Our target was a protein from the TACK group of archaea, annotated as containing an intracellular proteinase inhibitor BsuPI domain.

Target sequence: MMCVIGIMLIPQVYALDPLERVPIEFPRLVNAFNSPVSENVNVNQQVQIASEVTNKQGTIQDFVYIVQIRNEDNIIVSLGWSTGTLQPSQTFSQARSWTPDSPGTYTADIFVWKSFSEPEALSEGKTIKITVS

Starting minibinder, 91 residues: DNKELEMDPELRELLEEFRKAFRKAFGKNKSKRAKKIEKLFDELFKAKTKKEFKKILKELSKELMKLKNKKMLEIMKRRIDFVQYYARKYN

Backbone model:
Amino acid sequence: MMCVIGIMLIPQVYALDPLERVPIEFPRLVNAFNSPVSENVNVNQQVQIASEVTNKQGTIQDFVYIVQIRNEDNIIVSLGWSTGTLQPSQTFSQARSWTPDSPGTYTADIFVWKSFSEPEALSEGKTIKITVS
Amino acid sequence: DNKELEMDPELRELLEEFRKAFRKAFGKNKSKRAKKIEKLFDELFKAKTKKEFKKILKELSKELMKLKNKKMLEIMKRRIDFVQYYARKYN
Repeated sequence: MMCVIGIMLIPQVYALDPLERVPIEFPRLVNAFNSPVSENVNVNQQVQIASEVTNKQGTIQDFVYIVQIRNEDNIIVSLGWSTGTLQPSQTFSQARSWTPDSPGTYTADIFVWKSFSEPEALSEGKTIKITVS
Repeated sequence: DNKELEMDPELRELLEEFRKAFRKAFGKNKSKRAKKIEKLFDELFKAKTKKEFKKILKELSKELMKLKNKKMLEIMKRRIDFVQYYARKYN
């Protein structure tokens, strides 16, 4: 008998929740040198909306890293994205720049989809609250 | 799951808001593409299985990506809300 227990546990136990396929971790603001930046930001201060994304699947995964920024009225003021390909177990650091031009409270929403033409979420969304003055 | 899709009220509302955002941006547009997108929304509301739903959504997404207009920001916001809810509830 082959290693049936190991085979059974690997395929059926490792079936991922659809939103745990490429988790977004450590959402944060960084500067151009990838150093931490306060979530209290000045007008015209460029920041990067950064996260770590990891392919938890056993197969290659194409993805799009999506950042939208909304103001206090839930109006989208910025939308940016980067595409990539993750090997199994591979982690990439992803970032999108943003330069606020007006004071206020903003929310950066971060998503990972298969693609824009195949809009299937690979992770739970994440948020960063940003105060601009 | 391959069983019949029964769209809960919240998913229906999110899809309606997605369609409304499209109509606000492109509702006066009589192009073949705008008409095809409206038909795909109709088909999406009538889909009977998750497989059918995903197929129609992929076609709708391809047609939306061919619209090169800055008015896409609000459409994209409502599309994201819909996609994230569907993934949480139905995937």

The site on the target combined strand residues, including L79, W81, F111 and W113, with loops around P18 and L19, N74 to I76, and F116 to G125. The binder faced it with helices 3 and 4. Every structure and every change in binding here came from computer predictions of the interface, with nothing measured. A script chose the swaps, all in the binder, and each mutant was built on and compared with the best so far, the working design.

The first mutant, K58R, Q84G and N91V, was predicted to render the binder far less potent than the starting design. No reliable pose emerged. Binder Q84, on helix 4, had rested against target F111 and hydrogen-bonded to W113, and glycine can do neither. It also loosens helices, making it a plausible culprit, although the three swaps could not be separated. The start remained the working design.

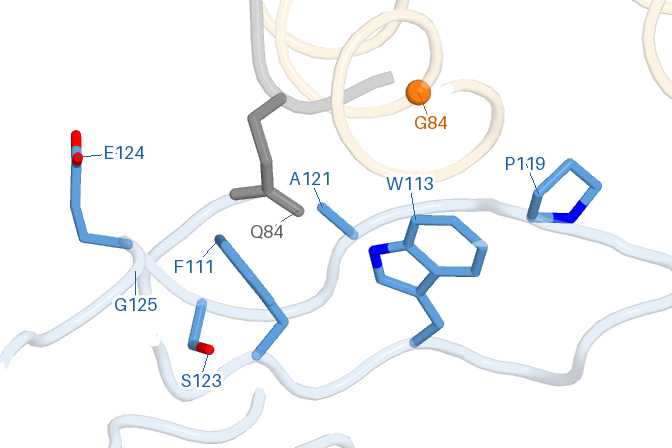
Q84G near target F111 and W113, with the mutant laid onto the earlier pose, the old side chain gray, the new one orange and target residues blue. These views use one predicted model apiece and draw its polar contacts as dashes; only those that persist from model to model count as bonds in the text.

With I75V, K77H and R79M, all on helix 4, predicted binding appeared greatly enhanced. Binder R79 had lain against target W113 and P119 and hydrogen-bonded to the F116 backbone. Methionine kept the packing without bringing a charge between those rings, which may have helped, and binder S61 now bonded to that backbone. H77 kept lysine's contact with target I76 but lost N74, while position 75 made no lasting contact either way. All three swaps entered the working design.

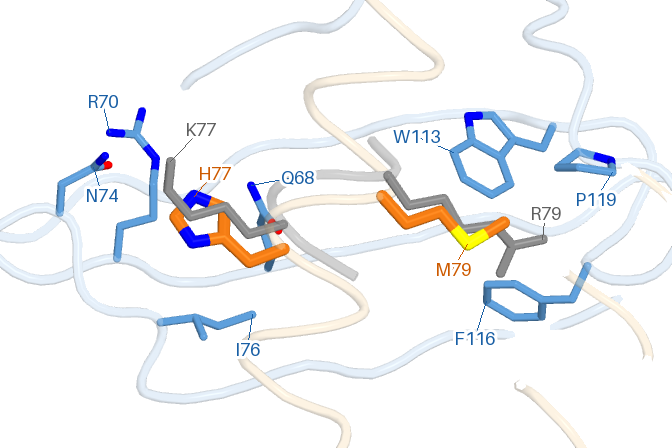
R79M and K77H with target N74, I76, W113, F116 and P119.

Next we evaluated V83R, Q84A and A87G, which hurt predicted binding badly and left no dependable pose. Binder V83 had touched target W113, and A87 had touched L19. A long, charged arginine probably fitted poorly in valine's place, while the other swaps trimmed away contacting atoms, including Q84's amide again. We kept the working design.

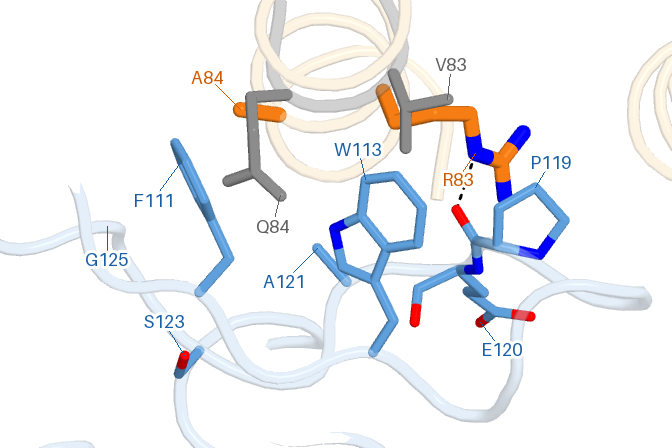
V83R and Q84A with target F111, W113 and P119.

I56K, L57F, L73G and E74Q were predicted to make the binder more potent. On helix 3, F57 lay against target P119 as leucine had, and aromatic rings often suit proline. On helix 4, G73 gave up most of leucine's contact with target I76 and L79, but Q74 settled against target I75 and I76, where glutamate had only grazed I76. Binder K56 stayed off the interface, and K58 gained a salt bridge to target E118. No single swap could claim the gain, and all four were carried forward.

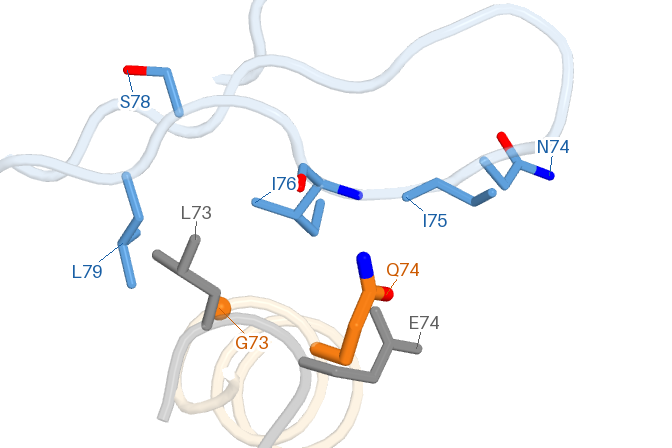
L73G and E74Q with target I75, I76 and L79.

In the presence of E17D, F53L and K71D, modelled binding appeared enhanced. These binder positions, in helix 1, helix 3 and a loop, had no persistent target contact before or after, so the interface offered no explanation. This mutant became the working design.

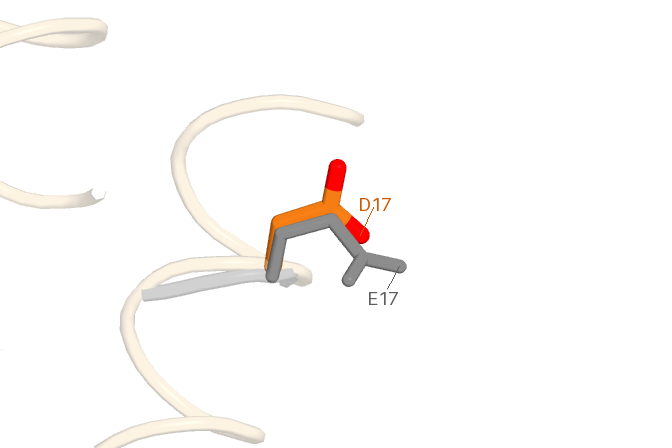
E17D, with no target residue near enough to draw.

When we evaluated K54M, S61L, M65V and N91K, predicted binding suffered greatly. On helix 3, L61 still touched target P119 but had no hydroxyl for the F116 backbone. Binder M65 had reached target W81 and F116, and the shorter valine reached neither. M54 lost a faint contact with target E120. Binder K91 traded target P18 for a salt bridge to target D17, which apparently could not compensate. The working design stood.

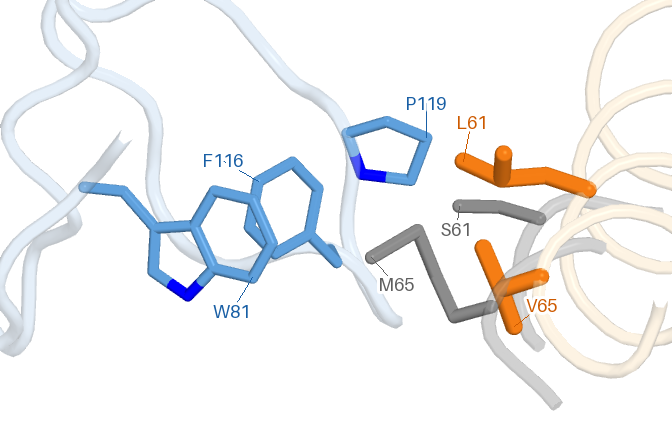
S61L and M65V with target W81, F116 and P119.

K58Y, M65Y and M76F were predicted to leave the binder much less potent. The pose changed, and none of the new rings held a contact. Gone were binder K58's contact with target E118, M65's with W81 and F116, and M76's with L79 and F116. Flexible methionines may have fitted this greasy patch in a way that rigid rings could not. We set this mutant aside.

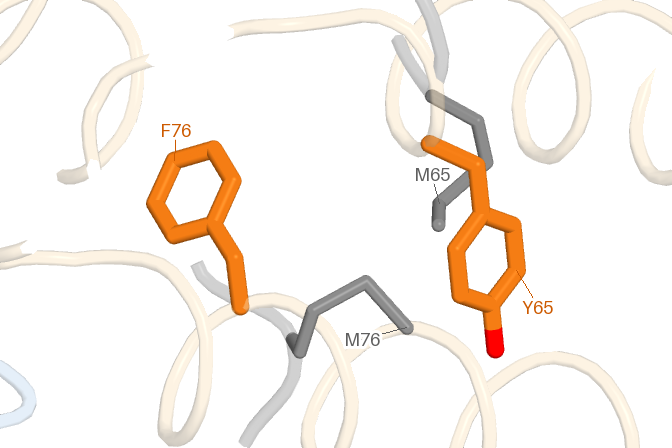
M76F and M65Y, with the old binder laid onto the new pose and no target residue close enough to show.

With K62R, M65Q and R78Y, computed binding appeared diminished. Binder R62 touched target S117 just as lysine had, and Y78 lost only a glancing contact with target N74. Q65 kept target F116 but let go of W81, suggesting that a polar amide was a poor substitute for methionine there. Binder H77 gained a hydrogen bond to target Q68, but the working design stayed ahead.

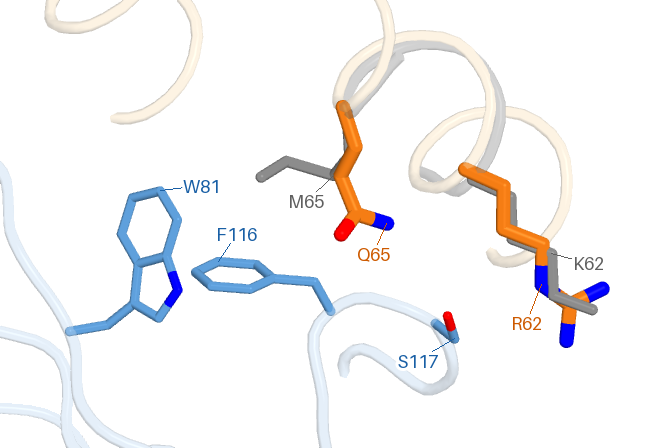
M65Q and K62R with target W81, F116 and S117.

We then evaluated Q74F, H77Y and A87Y, which sharply hurt predicted binding. Both tyrosines actually touched more of the target: Y77 added Q68, R70 and N74, and Y87 added E120 and A121. But F74 lost glutamine's hydrogen bond to the target I76 backbone, and binder M65 slipped off W81. Perhaps the bulky rings kept the helices from seating well. None of these swaps was kept.

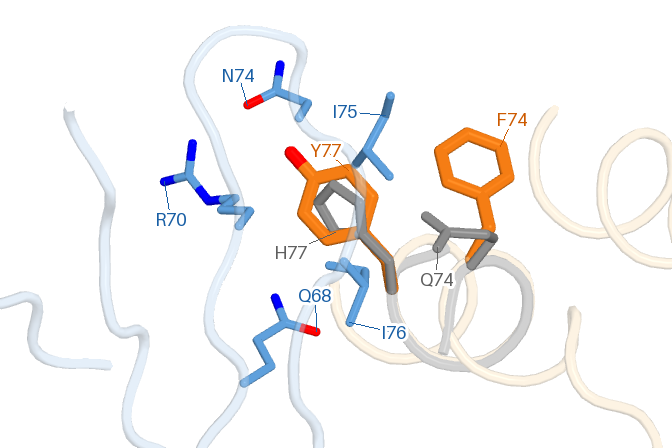
H77Y and Q74F with target Q68, R70, N74 and I76.

K58E, G73L and Q74E were predicted to render the binder less potent. Binder E58 put a negative charge beside target E118, where repulsion would be expected. E74 lost the hydrogen bond to the target I76 backbone, and binder Q84 lost one to the S123 backbone. Leucine at 73 restored contact with target I76 and L79, evidently without making up the difference. The working design was unchanged.

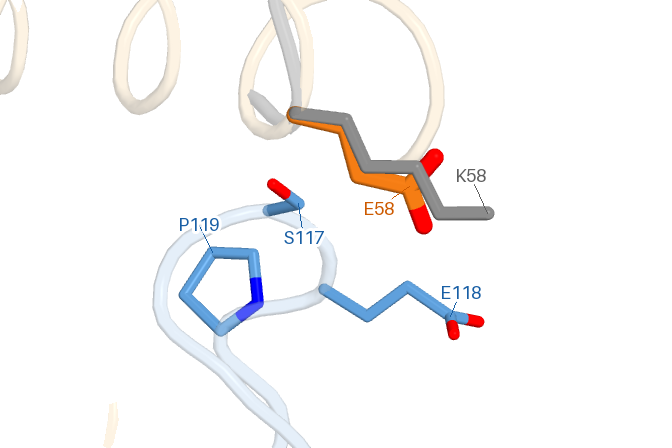
K58E with target S117, E118 and P119.

In the presence of K54R, K58R and N91R, predicted binding appeared essentially unaffected. Binder R58 stayed against target E118 and also reached P119, while R54 lost a marginal touch on E120. R91 exchanged target P18 for a salt bridge with target D17. These edge positions seemed to tolerate arginine, but we retained the working design.

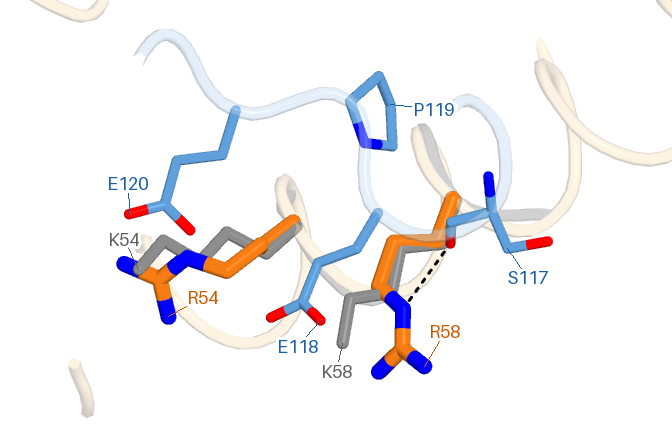
K58R and K54R with target S117, E118, P119 and E120.

We evaluated Q74M, R78E, I80S and A87V, and they hurt predicted binding severely. With no trustworthy pose, we could reason only from the old contacts. Binder I80 had sat against target F111 and W113, a hydrophobic surface that a small, polar serine would cover poorly. M74 could not repeat glutamine's hydrogen bond, V87 added bulk beside target L19, and E78 reversed a charge near target N74. The mutant was dropped.

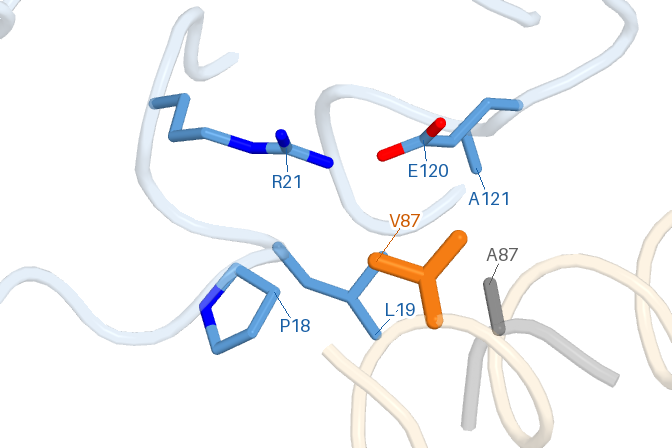
A87V with target P18, L19, R21, E120 and A121.

M65G, R78E and A87L were predicted to make the binder far less potent, again without a convincing pose. Glycine removed the binder side chain that had spanned target W81 and F116, and leucine may have crowded target L19. The charge reversal at binder 78, shared with the previous mutant, could also have contributed. We stayed with the working design.

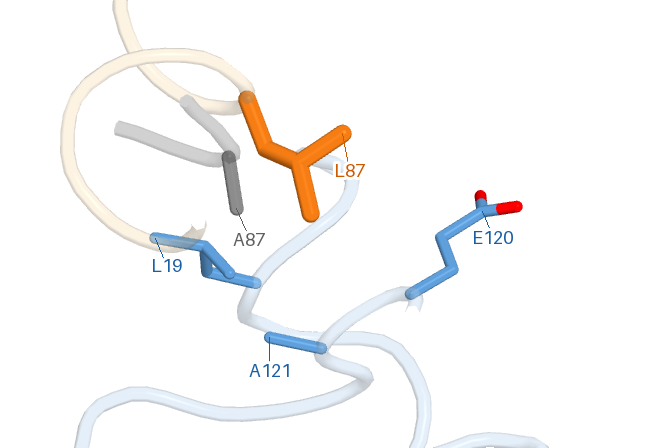
A87L with target L19, E120 and A121.

With E16K, D17E, I37V and N69S, modelled binding appeared about the same. These binder positions, in helices 1 and 2 and a loop, held no regular contact with the target in either form. Reversing the earlier E17D here hinted that it had not driven that gain alone. The working design was retained.

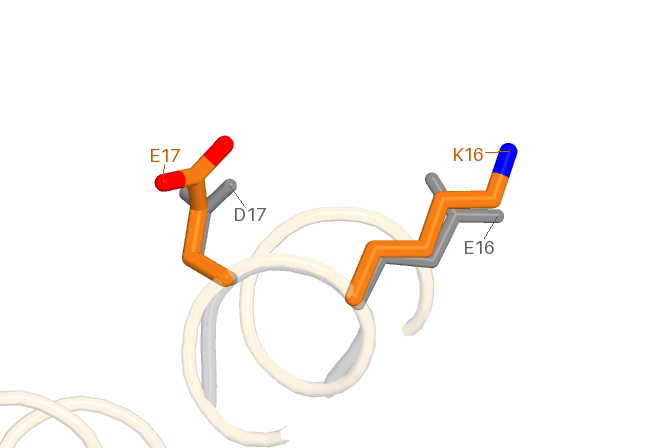
E16K and D17E, with no target residue within drawing range.

Evaluating K3E, K58E and V75P, we found that they hurt predicted binding. The pose shifted. Binder position 75, previously clear of the target, now met W113 and P119, while E58 lost target E118 and E3 remained uninvolved. Proline may have distorted helix 4, and glutamate at 58 may again have been repelled. These swaps were not adopted.

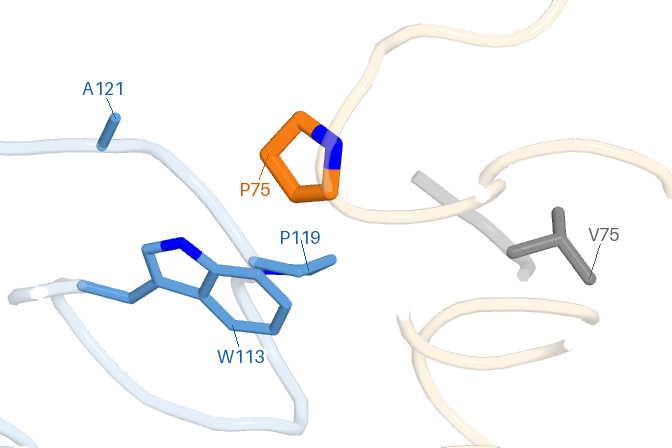
V75P with target W113, P119 and A121, the old binder laid onto the new pose.

K58N, K62Q and G73V were predicted to leave the binder about equally potent. Binder N58 still touched target E118, so a positive charge seemed dispensable there. Q62 added a hydrogen bond to the target S117 backbone, and V73 filled in against target I76 and L79, while binder Q84 lost its bond to S123. These changes may have been minor or may have cancelled, and the working design stood.

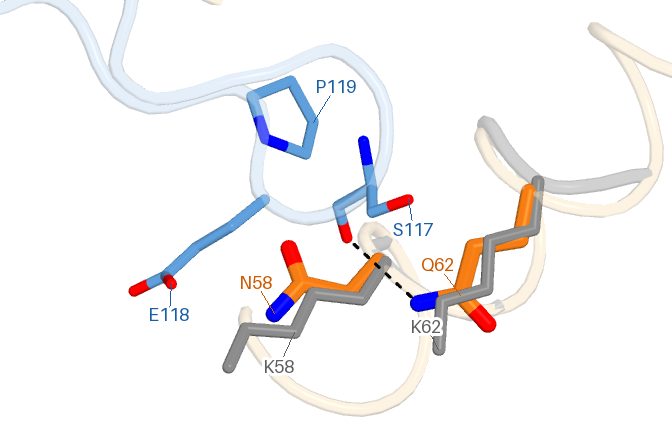
K58N and K62Q with target S117, E118 and P119.

The best design overall was therefore the fifth mutant, carrying E17D, F53L, I56K, L57F, K71D, L73G, E74Q, I75V, K77H and R79M. It was predicted to bind far better than the start, with a confidently modelled interface.

Its sequence: DNKELEMDPELRELLEDFRKAFRKAFGKNKSKRAKKIEKLFDELFKAKTKKELKKKFKELSKELMKLKNKDMGQVMHRMIDFVQYYARKYN

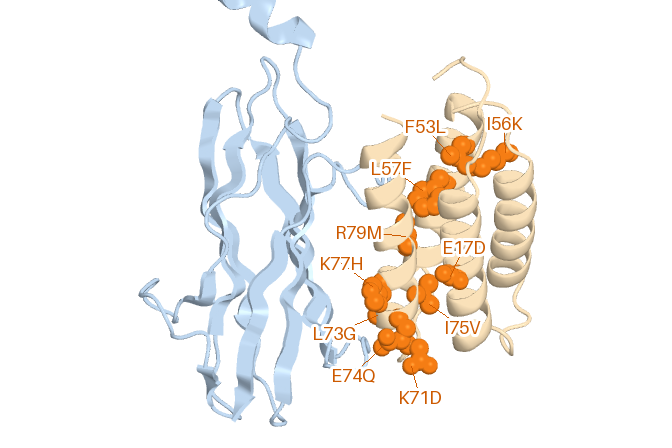
The whole final complex, with the target pale blue, the binder pale orange and side chains that differ from the start as orange spheres.

So what did this target want? Since swaps always came in groups, the lessons for each position were inferences. The predictions favored a hydrophobic center: binder M79, I80 and V83 against target W113 and nearby F111 and P119, F57 on P119, and flexible methionines at 65 and 76 covering target W81, L79 and F116. Around it they favored neutral hydrogen-bonding side chains, with binder S61 reaching the target F116 backbone, Q74 the I76 backbone, and Q84 reaching W113. Binder H77 lay against target I76, and a small alanine at 87 suited target L19.

The predictions allowed some latitude at binder 62, 73 and 91, and accepted lysine, arginine or asparagine at 58. They disfavored mutants that put glutamate at 58, replaced M65 or A87, shortened I80 or Q84, or introduced proline into helix 4. Extra bulk and extra contacts did not by themselves improve predicted binding.